# Supplementary note: heavy-chain and light-chain mutations in an antibody Fv against a pentapeptide repeat-containing protein

The target is a pentapeptide repeat-containing protein from Cyanophyceae.

Target sequence: MKIDVQELLRQYAAGTRNFHRANLIGVDLRGVDLRAADLSGANLIGANLSTANLTDANLSRADLSRADLKRAHLNQTNLREANLNGADLSRANLARANLSAANLSRANLNEANLTGAQMPDGKFYQIPE

Starting antibody, VH and VL, with residues numbered sequentially along each chain: VH: EVQLQQSGAELVKPGASVKISCKASGYTFTDYFMNWVKQSRGKSLEWIGYINPYDGKTNYNQRFKGKATLTVDKSSSTAYIQLNSLTSEDSAVYYCARHADDPPGVMGYWGQGTSVTVSS VL: DIVMTQTTSSLSASLGDRVTISCRASQDINILLNWYQQKPDGTVKLLLYYAKRLFSGVPSRFSGSGSGTDYSLTISNLEPEDIATYYCQQDHSEVSTFGGGTKLEIK

Folding the sequences together gives this model.
């Protein structure tokens, strides 16, 4: 069931953190604060999450195909098994994020901070020389 | 304004190689993936692969591995496709196509196409 | 590879008409379907993405619908510049694939 963005933000401001499997296809969530939200299994295909604060959020098994995550704060975010096919993660902060088994096909990670991130193969990110 | 200017038509012999250029202007070349697409005469479009100009990493349609090689020259903001061991089946129009910013990951901007004709 | 099928290879219609072009995927592509217009001179433009979203600068007489495996493009109030071939494309899988195209002609 597709959730209204204004209602989601109202619930979050009221202390709700459980948005498991929320239908958020194509929604505009630019710059929103969703720290520590449980968005596991959510459908976020084509969502605009640029500059959003998702620090400590659970996005495991979320579908983020084609999502705009430019400059998003994804520090310590659980992205285990997330689908990030074609997502734009350029300049995102993914420090200590868990990307184990995530699908990064076509994903743009240019200038992303991957310090301490666990990569899709389960290994920790190695800073290139 | 985004512009992708491809090199001119090529007439080549079987067995030869050809290199097609796609010169980009109007944007930061390294920010967006560049795709290549083939269209044989009277037929549909076939996706060949893409290259990330930032780090040179590529992803190929398996059908084109060994046939096509994608490269970039950052200093000239130019993407290239090299086609090897040409046969008549390689006669086609070849397009470069850049991913859009909104939406991400979709081929939003296309070059004008480069015709390659392989004749004996 | 996911096979994209456009069963109608050509259409004729009159100016002002409403036309619908169909596209079927061989498996569920979860709305990751794009539509392209190729003019007779070879120029290719993105029209729609995510099945129904208009790309920048595309007239609102273009619309899209569908989900799962079945998708369509509708052109309302047909204009002379709409003479073109229309291709659907999935980018759900690693290997992106296109439909065979539907050529639109004005009577």
């Amino acid at each position: 069931m597709k959730i209204d963005v204004q209602e989601l933000l109202r619930q979050y401001a009221a202390g709700t953190r459980n948005f498991h499997r929320a239908n958020l296809i194509g929604v505009d969530l630019r710059g929103v604060d969703l720290r520590a939200a449980d968005l596991s299994g959510a459908n976020l295909i084509g969502a605009n999450l640029s500059t959003a604060n998702l620090t400590d959020a659970n996005l495991s098994r979320a579908d983020l195909s084609r999502a705009d995550l430019k400059r998003a704060h994804l520090n310590q975010t659980n992205l285990r098994e997330a689908n990030l096919n074609g997502a734009d993660l350029s300049r995102a902060n993914l420090a200590r994020a868990n990307l184990s088994a995530a699908n990064l096909s076509r994903a743009n990670l240019n200038e992303a901070n991957l310090t301490g991130a666990q990569m899709p193969d389960g290994k920790f990110y190695q800073i290139p020389e | 304004e985004v512009q992708l200017q491809q090199s001119g038509a090529e007439l080549v012999k079987p067995g030869a190689s050809v290199k097609i250029s796609c010169k980009a202007s109007g944007y930061t070349f390294t920010d967006y993936f560049m795709n290549w697409v083939k269209q044989s005469r009277g037929k549909s479009l076939e996706w060949i692969g893409y290259i990330n100009p930032y780090d040179g990493k590529t992803n190929y349609n398996q059908r084109f591995k060994g046939k096509a090689t994608l490269t970039v020259d950052k200093s000239s903001s130019t993407a290239y496709i090299q086609l090897n061991s040409l046969t008549s089946e390689d006669s086609a129009v070849y397009y470069c196509a850049r991913h859009a910013d909104d939406p991400p990951g979709v081929m939003g901007y296309w070059g004008q196409g480069t015709s390659v004709t392989v004749s004996s | 590879d996911i096979v994209m099928t456009q069963t109608t290879s050509s259409l004729s219609a009159s100016l002002g008409d409403r036309v619908t072009i169909s596209c079927r995927a061989s498996q569920d592509i979860n709305i990751l379907l794009n539509w392209y217009q190729q003019k007779p001179d070879g120029t290719v433009k993105l029209l729609l993405y995510y099945a129904k979203r208009l790309f920048s600068g595309v007239p609102s007489r273009f619309s899209g619908s569908g989900s799962g495996t079945d998708y369509s493009l509708t052109i309302s109030n047909l204009e002379p510049e709409d003479i073109a071939t229309y291709y659907c494309q999935q980018d759900h899988s690693e290997v992106s694939t296109f439909g065979g195209g539907t050529k639109l002609e004005i009577k």

The structures and binding effects described here are all computed; none has been measured.

## Heavy chain, G to E at position 105

This mutant scores far below the reference, the starting antibody, which is retained. In the reference, heavy-chain G105 in CDR-H3 only grazes target R66 and G86. The mutant has no reliable predicted pose, so its contacts cannot be read. Glutamate could in principle attract R66, but its bulk probably does not suit a position where glycine sits so close to the target.

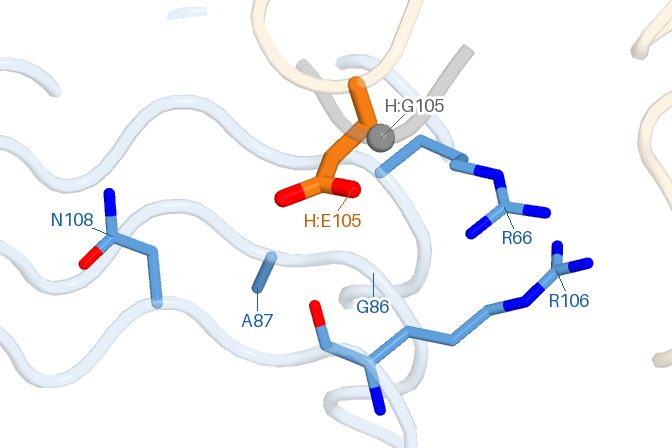
Heavy-chain G to E at position 105, with the old side chain in gray, the new one in orange and target residues, including R66, G86 and R106, in blue. In every panel, a dashed line is a polar contact in that particular model; some don't hold up in repeat predictions, and the text doesn't count them.

## Light chain, I to F at position 31

The mutation is predicted to be damaging, and the reference stands. Light-chain I31, in CDR-L1, packs against target I45, a contact between two greasy side chains. Phenylalanine is also hydrophobic, so lost polarity is not the issue; its larger, flat ring may simply fit less well. The mutant's own pose is too uncertain to confirm this.

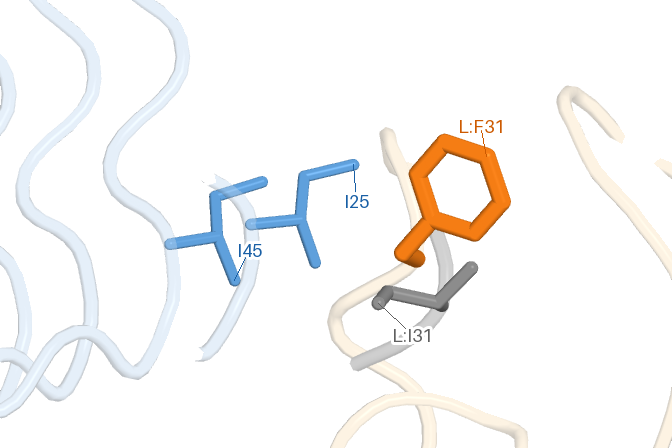
Light-chain I to F at position 31, shown with target I25 and I45.

## Heavy chain, G to S at position 105; light chain, I to L at 31, L to G at 32 and Y to A at 50

Together these four mutations score below the reference, which is unchanged. Beforehand, light-chain I31 packs on target I45, L32 on S65, and Y50 on G46 and R66, with the Y50 side chain also hydrogen-bonding to the backbone of R66. Glycine and alanine remove most of the side chain at 32 and 50, which plausibly costs contact. The mutant's interface is not confidently modelled, and no single mutation can be blamed.

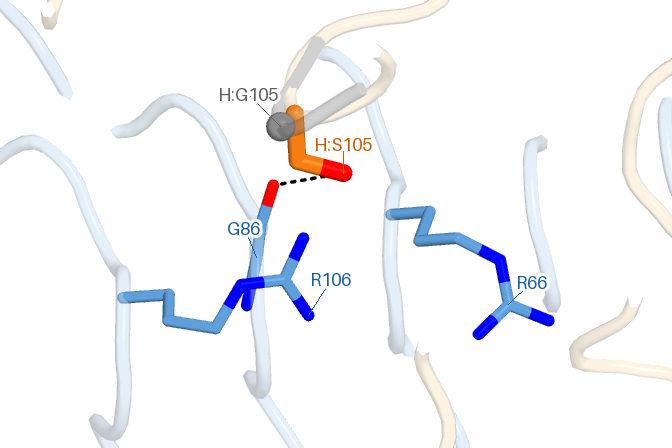
Heavy-chain G to S at position 105, shown with target R66, G86 and R106.

## Heavy chain, N to K at position 52

Lysine is predicted to be damaging here, so the reference is kept. Heavy-chain N52, in CDR-H2, hydrogen-bonds to target N110, a neutral polar pairing. Lysine is longer and positively charged, and may not replace that contact neatly. Without a trustworthy pose for the mutant, its new surroundings remain unknown.

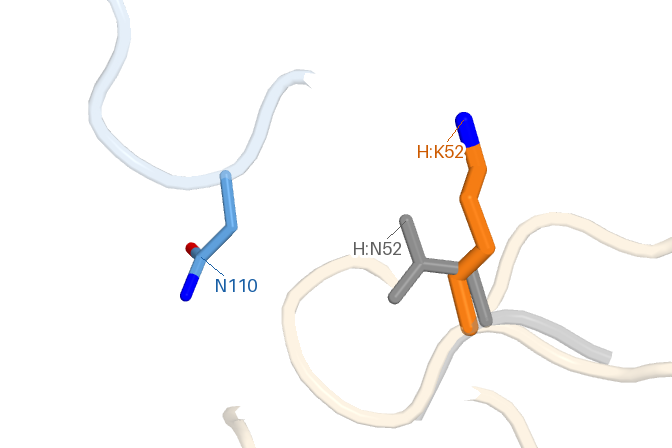
Heavy-chain N to K at position 52, shown with target N110.

## Light chain, S to A at position 93

This mutation is predicted to be tolerated: the mutant scores level with the reference, which is not replaced. Light-chain S93, in CDR-L3, contacts target R106 through a backbone hydrogen bond, and A93 makes the same one. The serine hydroxyl therefore seems to add little, since the contact does not depend on the side chain.

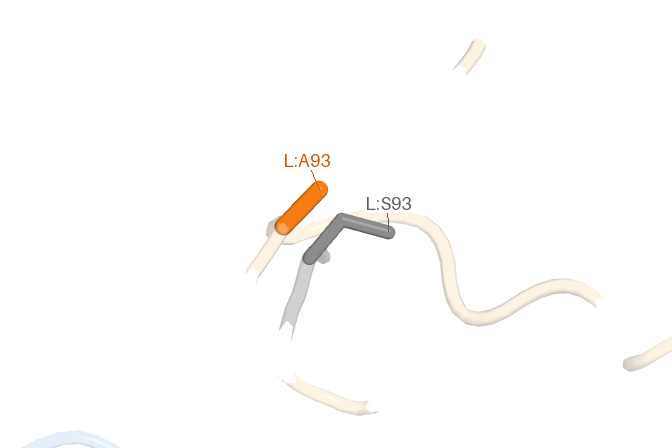
Light-chain S to A at position 93, with no target residue close enough to be drawn.

## Heavy chain, Y to Q at position 54 and P to W at 104; light chain, S to D at 93 and E to Y at 94

The combined mutant scores below the reference, which stays in place. In the reference, heavy-chain Y54 packs on target N110 and E111, heavy-chain P104 packs on R66 and D88, and light-chain S93 and E94 each offer a backbone hydrogen bond to R106. Swapping E94 for tyrosine also removes a negative charge near that arginine, a possible cost. The model does not settle on a pose, and the four effects cannot be separated.

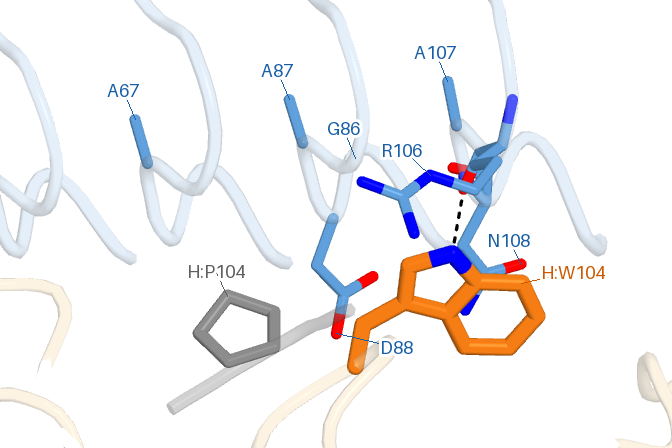
Heavy-chain P to W at position 104, shown with target residues including D88, R106 and N108.

## Heavy chain, F to L at position 33

Leucine is predicted to be strongly damaging, and the reference is retained. Heavy-chain F33, in CDR-H1, packs across target R106, A107 and N108. Leucine keeps the hydrophobic character but loses the broad aromatic ring, which suggests that the ring itself matters. The mutant's contacts are not resolved with confidence.

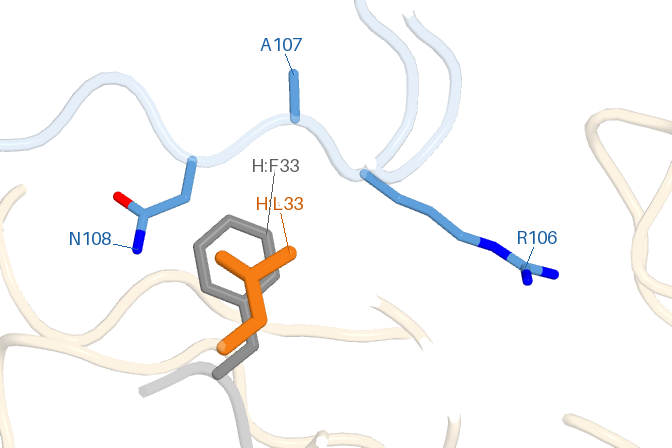
Heavy-chain F to L at position 33, shown with target R106, A107 and N108.

## Heavy chain, F to D at position 33 and Y to I at 50; light chain, D to S at 91 and E to Q at 94

This mutant falls far below the reference, which does not change. The reference has heavy-chain F33 packing on target R106, A107 and N108, and heavy-chain Y50 packing on R106 while its side chain hydrogen-bonds to that residue's backbone. Light-chain D91 forms a salt bridge with R66, and E94 a backbone hydrogen bond to R106. Losing two light-chain acids beside arginines is a likely part of the cost, but the shares cannot be divided, and the predicted pose is unreliable.

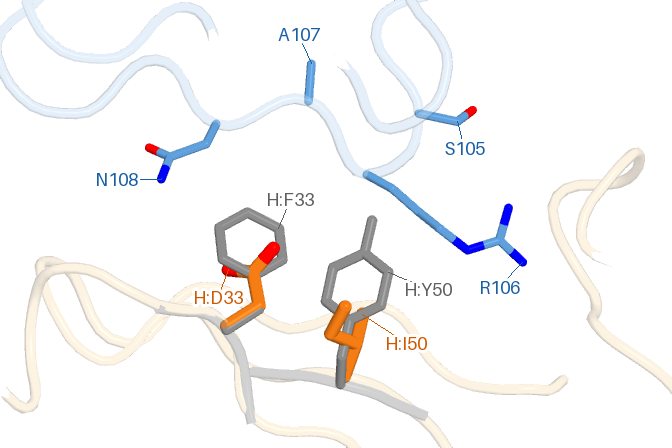
Heavy-chain F to D at position 33 and Y to I at position 50, laid onto the earlier design's pose with target S105, R106, A107 and N108.

## Light chain, H to R at position 92

Arginine is predicted to be highly advantageous; this mutant scores far above the reference and replaces it. Light-chain H92, in CDR-L3, had offered only a backbone hydrogen bond to target N85. R92 instead forms a salt bridge with D63 and a hydrogen bond to S65. The antibody also shifts on the target, giving up heavy-chain backbone hydrogen bonds from T30 to N110 and D31 to N108, and the packing of F33 on R106. The new charge pairing probably outweighs those losses.

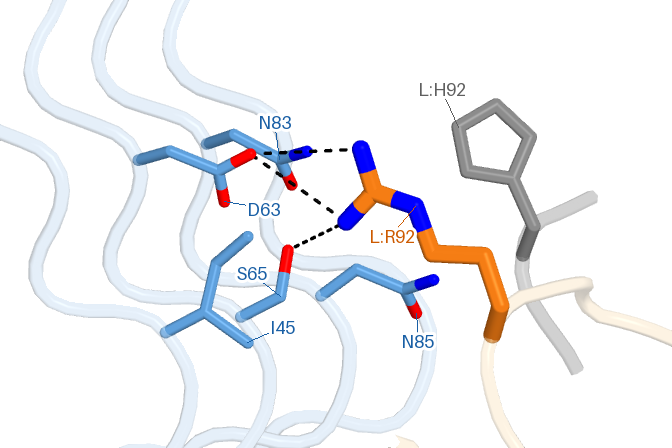
Light-chain H to R at position 92, shown with target I45, D63, S65, N83 and N85.

## Heavy chain, N to Y at position 52, Y to F at 54, N to W at 59 and P to K at 104

The four together score far below the new reference, which is kept. There, heavy-chain N52 hydrogen-bonds to target N110, Y54 packs on N110 and E111, N59 lightly brushes R106, and P104 packs on D68 and D88. Three of the replacements are larger than the originals, so crowding is a reasonable suspicion. No dependable pose exists to test it, and the damage cannot be assigned to one position.

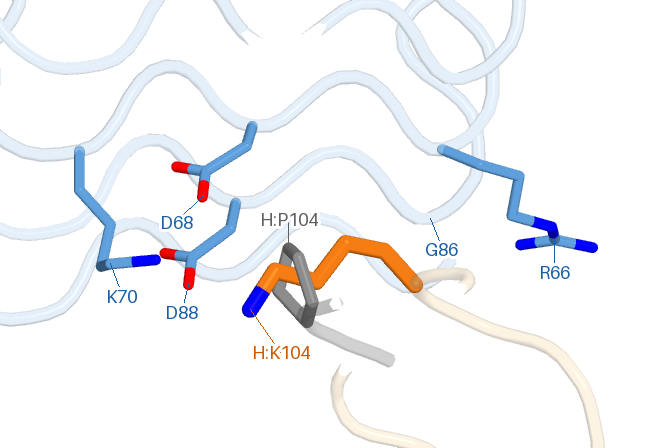
Heavy-chain P to K at position 104, shown with target residues including D68, K70 and D88.

## Light chain, S to D at position 93

Aspartate is predicted to be damaging, leaving the reference as it was. Light-chain S93 makes only slight contact with target R106, whereas D93 gains a backbone hydrogen bond to it. Elsewhere, light-chain R53 no longer packs on G26. The added bond and the nearby opposite charge would suggest a benefit, so these contacts do not explain the lower score.

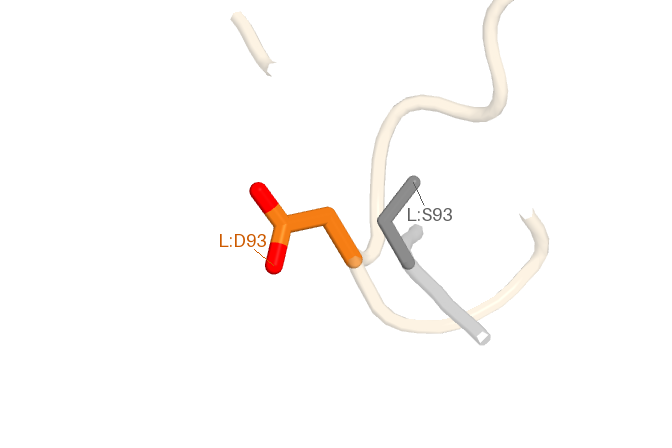
Light-chain S to D at position 93, with no target residue close enough to be drawn.

## Heavy chain, D to Y at position 101; light chain, L to I at 32, D to E at 91 and S to Y at 93

This combination scores below the reference and is not carried forward. Heavy-chain D101 had a salt bridge and a backbone hydrogen bond to target K70; Y101 scarcely meets that lysine. Light-chain I32 still packs on I45, while E91 keeps the salt bridge with R66 and adds one with R106. Y93 gains a backbone hydrogen bond to R106. Loss of the charge pairing at K70 is a plausible cause, though the mutations were not tested apart.

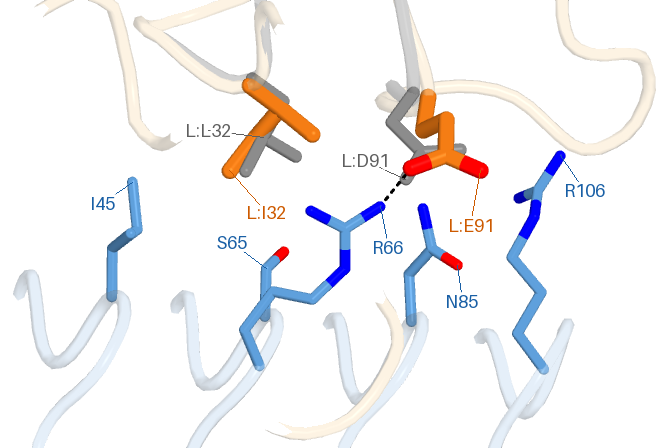
Light-chain D to E at position 91 and L to I at position 32, with the old binder laid onto the new pose and target residues including I45, R66 and R106.

## Light chain, N to E at position 30

Glutamate is predicted to be advantageous, and this mutant becomes the reference. Light-chain residue 30, in CDR-L1, packs on target I45 both before and after. In CDR-L3, D91 gains a backbone hydrogen bond to R106 and E94 packs on S105, while heavy-chain G105 loses its backbone hydrogen bond to R66. E30 itself makes no new contact, so the reason for the gain is unclear.

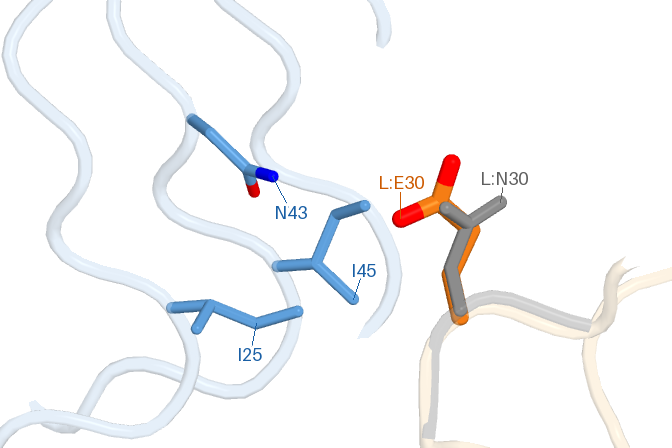
Light-chain N to E at position 30, shown with target I25, N43 and I45.

## Light chain, Y to G at position 50

The mutant scores far below the reference, which remains. Light-chain Y50, in CDR-L2, packs on target G46, and its side chain hydrogen-bonds to the backbone of R66. G50 has no side chain to do either and makes no lasting contact. Heavy-chain G105 and light-chain D91 gain contacts with R66, apparently too little to compensate.

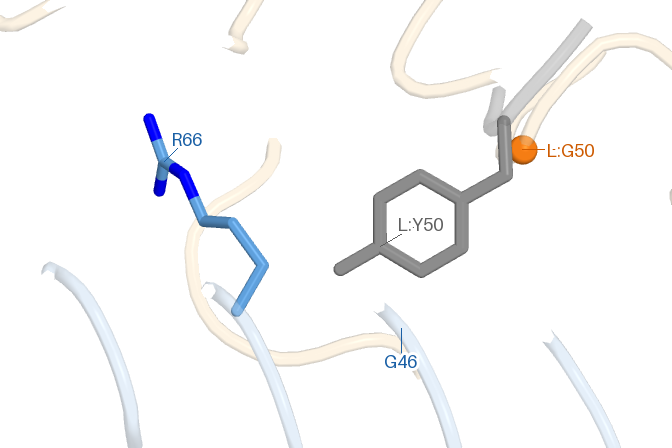
Light-chain Y to G at position 50, shown with target G46 and R66.

## Heavy chain, Y to P at position 32 and Y to Q at 50; light chain, R to K at 53 and V to P at 95

Together these mutations are predicted to be advantageous, and the mutant becomes the reference. Heavy-chain Q50 still packs on target R106, and light-chain K53 keeps the side-chain hydrogen bond to the backbone of G26. Positions 32 and 95 touch nothing steadily in either version. Heavy-chain N59 and light-chain E94 now pack on R106, which may help, but the gain belongs to the group.

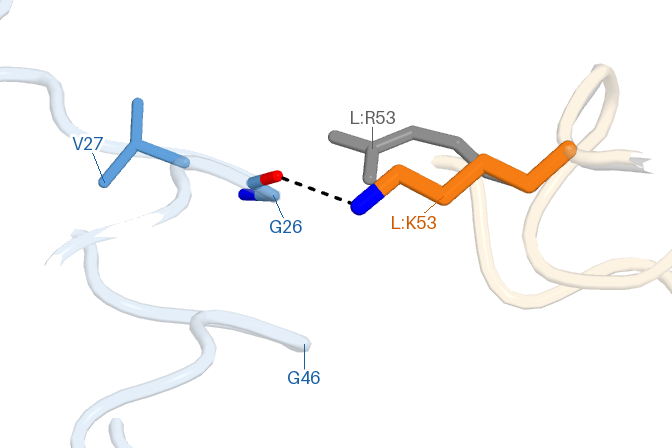
Light-chain R to K at position 53, shown with target G26, V27 and G46.

## Heavy chain, P to K at position 104

Lysine alone at this position scores below the reference, which is unchanged. Heavy-chain P104 packs on target D68 and D88; K104 keeps only D88 and forms no salt bridge, despite the opposite charges. Heavy-chain D31 also loses its salt bridge with R91, and backbone hydrogen bonds from heavy-chain D101 to K70 and light-chain D91 to R106 disappear. These wider losses probably outweigh any electrostatic attraction.

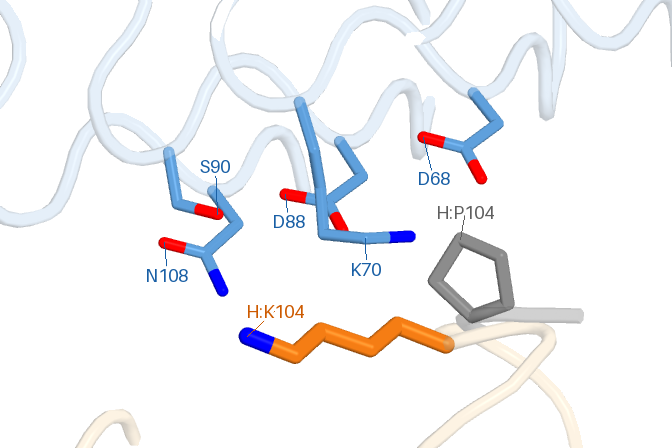
Heavy-chain P to K at position 104, shown with target residues including D68, K70 and D88.

## Final design

The last reference is the overall best, and is predicted to bind far better than the starting antibody. It carries heavy-chain Y32P and Y50Q, and light-chain N30E, Y50G's unmutated tyrosine, R53K, H92R and V95P.

Final antibody, VH and VL: VH: EVQLQQSGAELVKPGASVKISCKASGYTFTDPFMNWVKQSRGKSLEWIGQINPYDGKTNYNQRFKGKATLTVDKSSSTAYIQLNSLTSEDSAVYYCARHADDPPGVMGYWGQGTSVTVSS VL: DIVMTQTTSSLSASLGDRVTISCRASQDIEILLNWYQQKPDGTVKLLLYYAKKLFSGVPSRFSGSGSGTDYSLTISNLEPEDIATYYCQQDRSEPSTFGGGTKLEIK

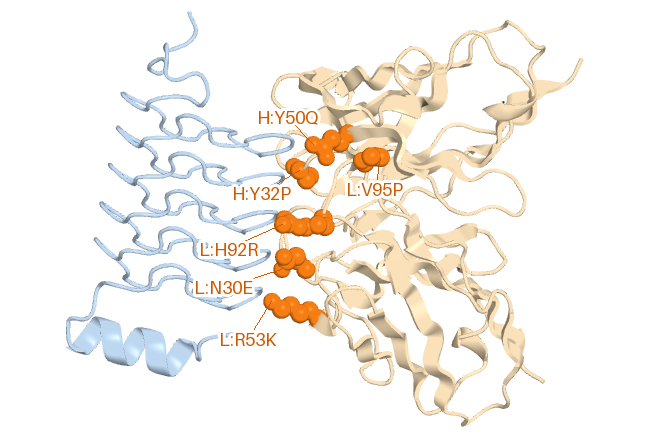
The whole final complex, with the target in pale blue, the binder in pale orange and the side chains that differ from the start as orange spheres.

## What this target wants from a binder

The predictions favor charge pairing in CDR-L3. Arginine at light-chain 92 reaches target D63 and S65, and is the clearest single gain. Acids at light-chain 91 and 94 suit R66 and R106, although their replacements were tested only in groups. Light-chain 93 accepts alanine, but aspartate is unfavorable there.

Aromatic side chains are favored at heavy-chain 33, against A107 and N108, and at light-chain 50, against G46 and R66. Light-chain 31 favors isoleucine over phenylalanine, and glutamate is preferred at light-chain 30 for reasons the contacts leave open.

In the heavy chain, the predictions favor asparagine at 52 for N110, compact proline at 104 beside D68 and D88, and glycine at 105 near R66. Aspartate at 101 probably helps through K70, though its replacement came with others. What to avoid is bulk at 105, loss of the rings at heavy-chain 33 and light-chain 50, and the assumption that an opposite charge nearby guarantees a gain: lysine at 104 shows otherwise.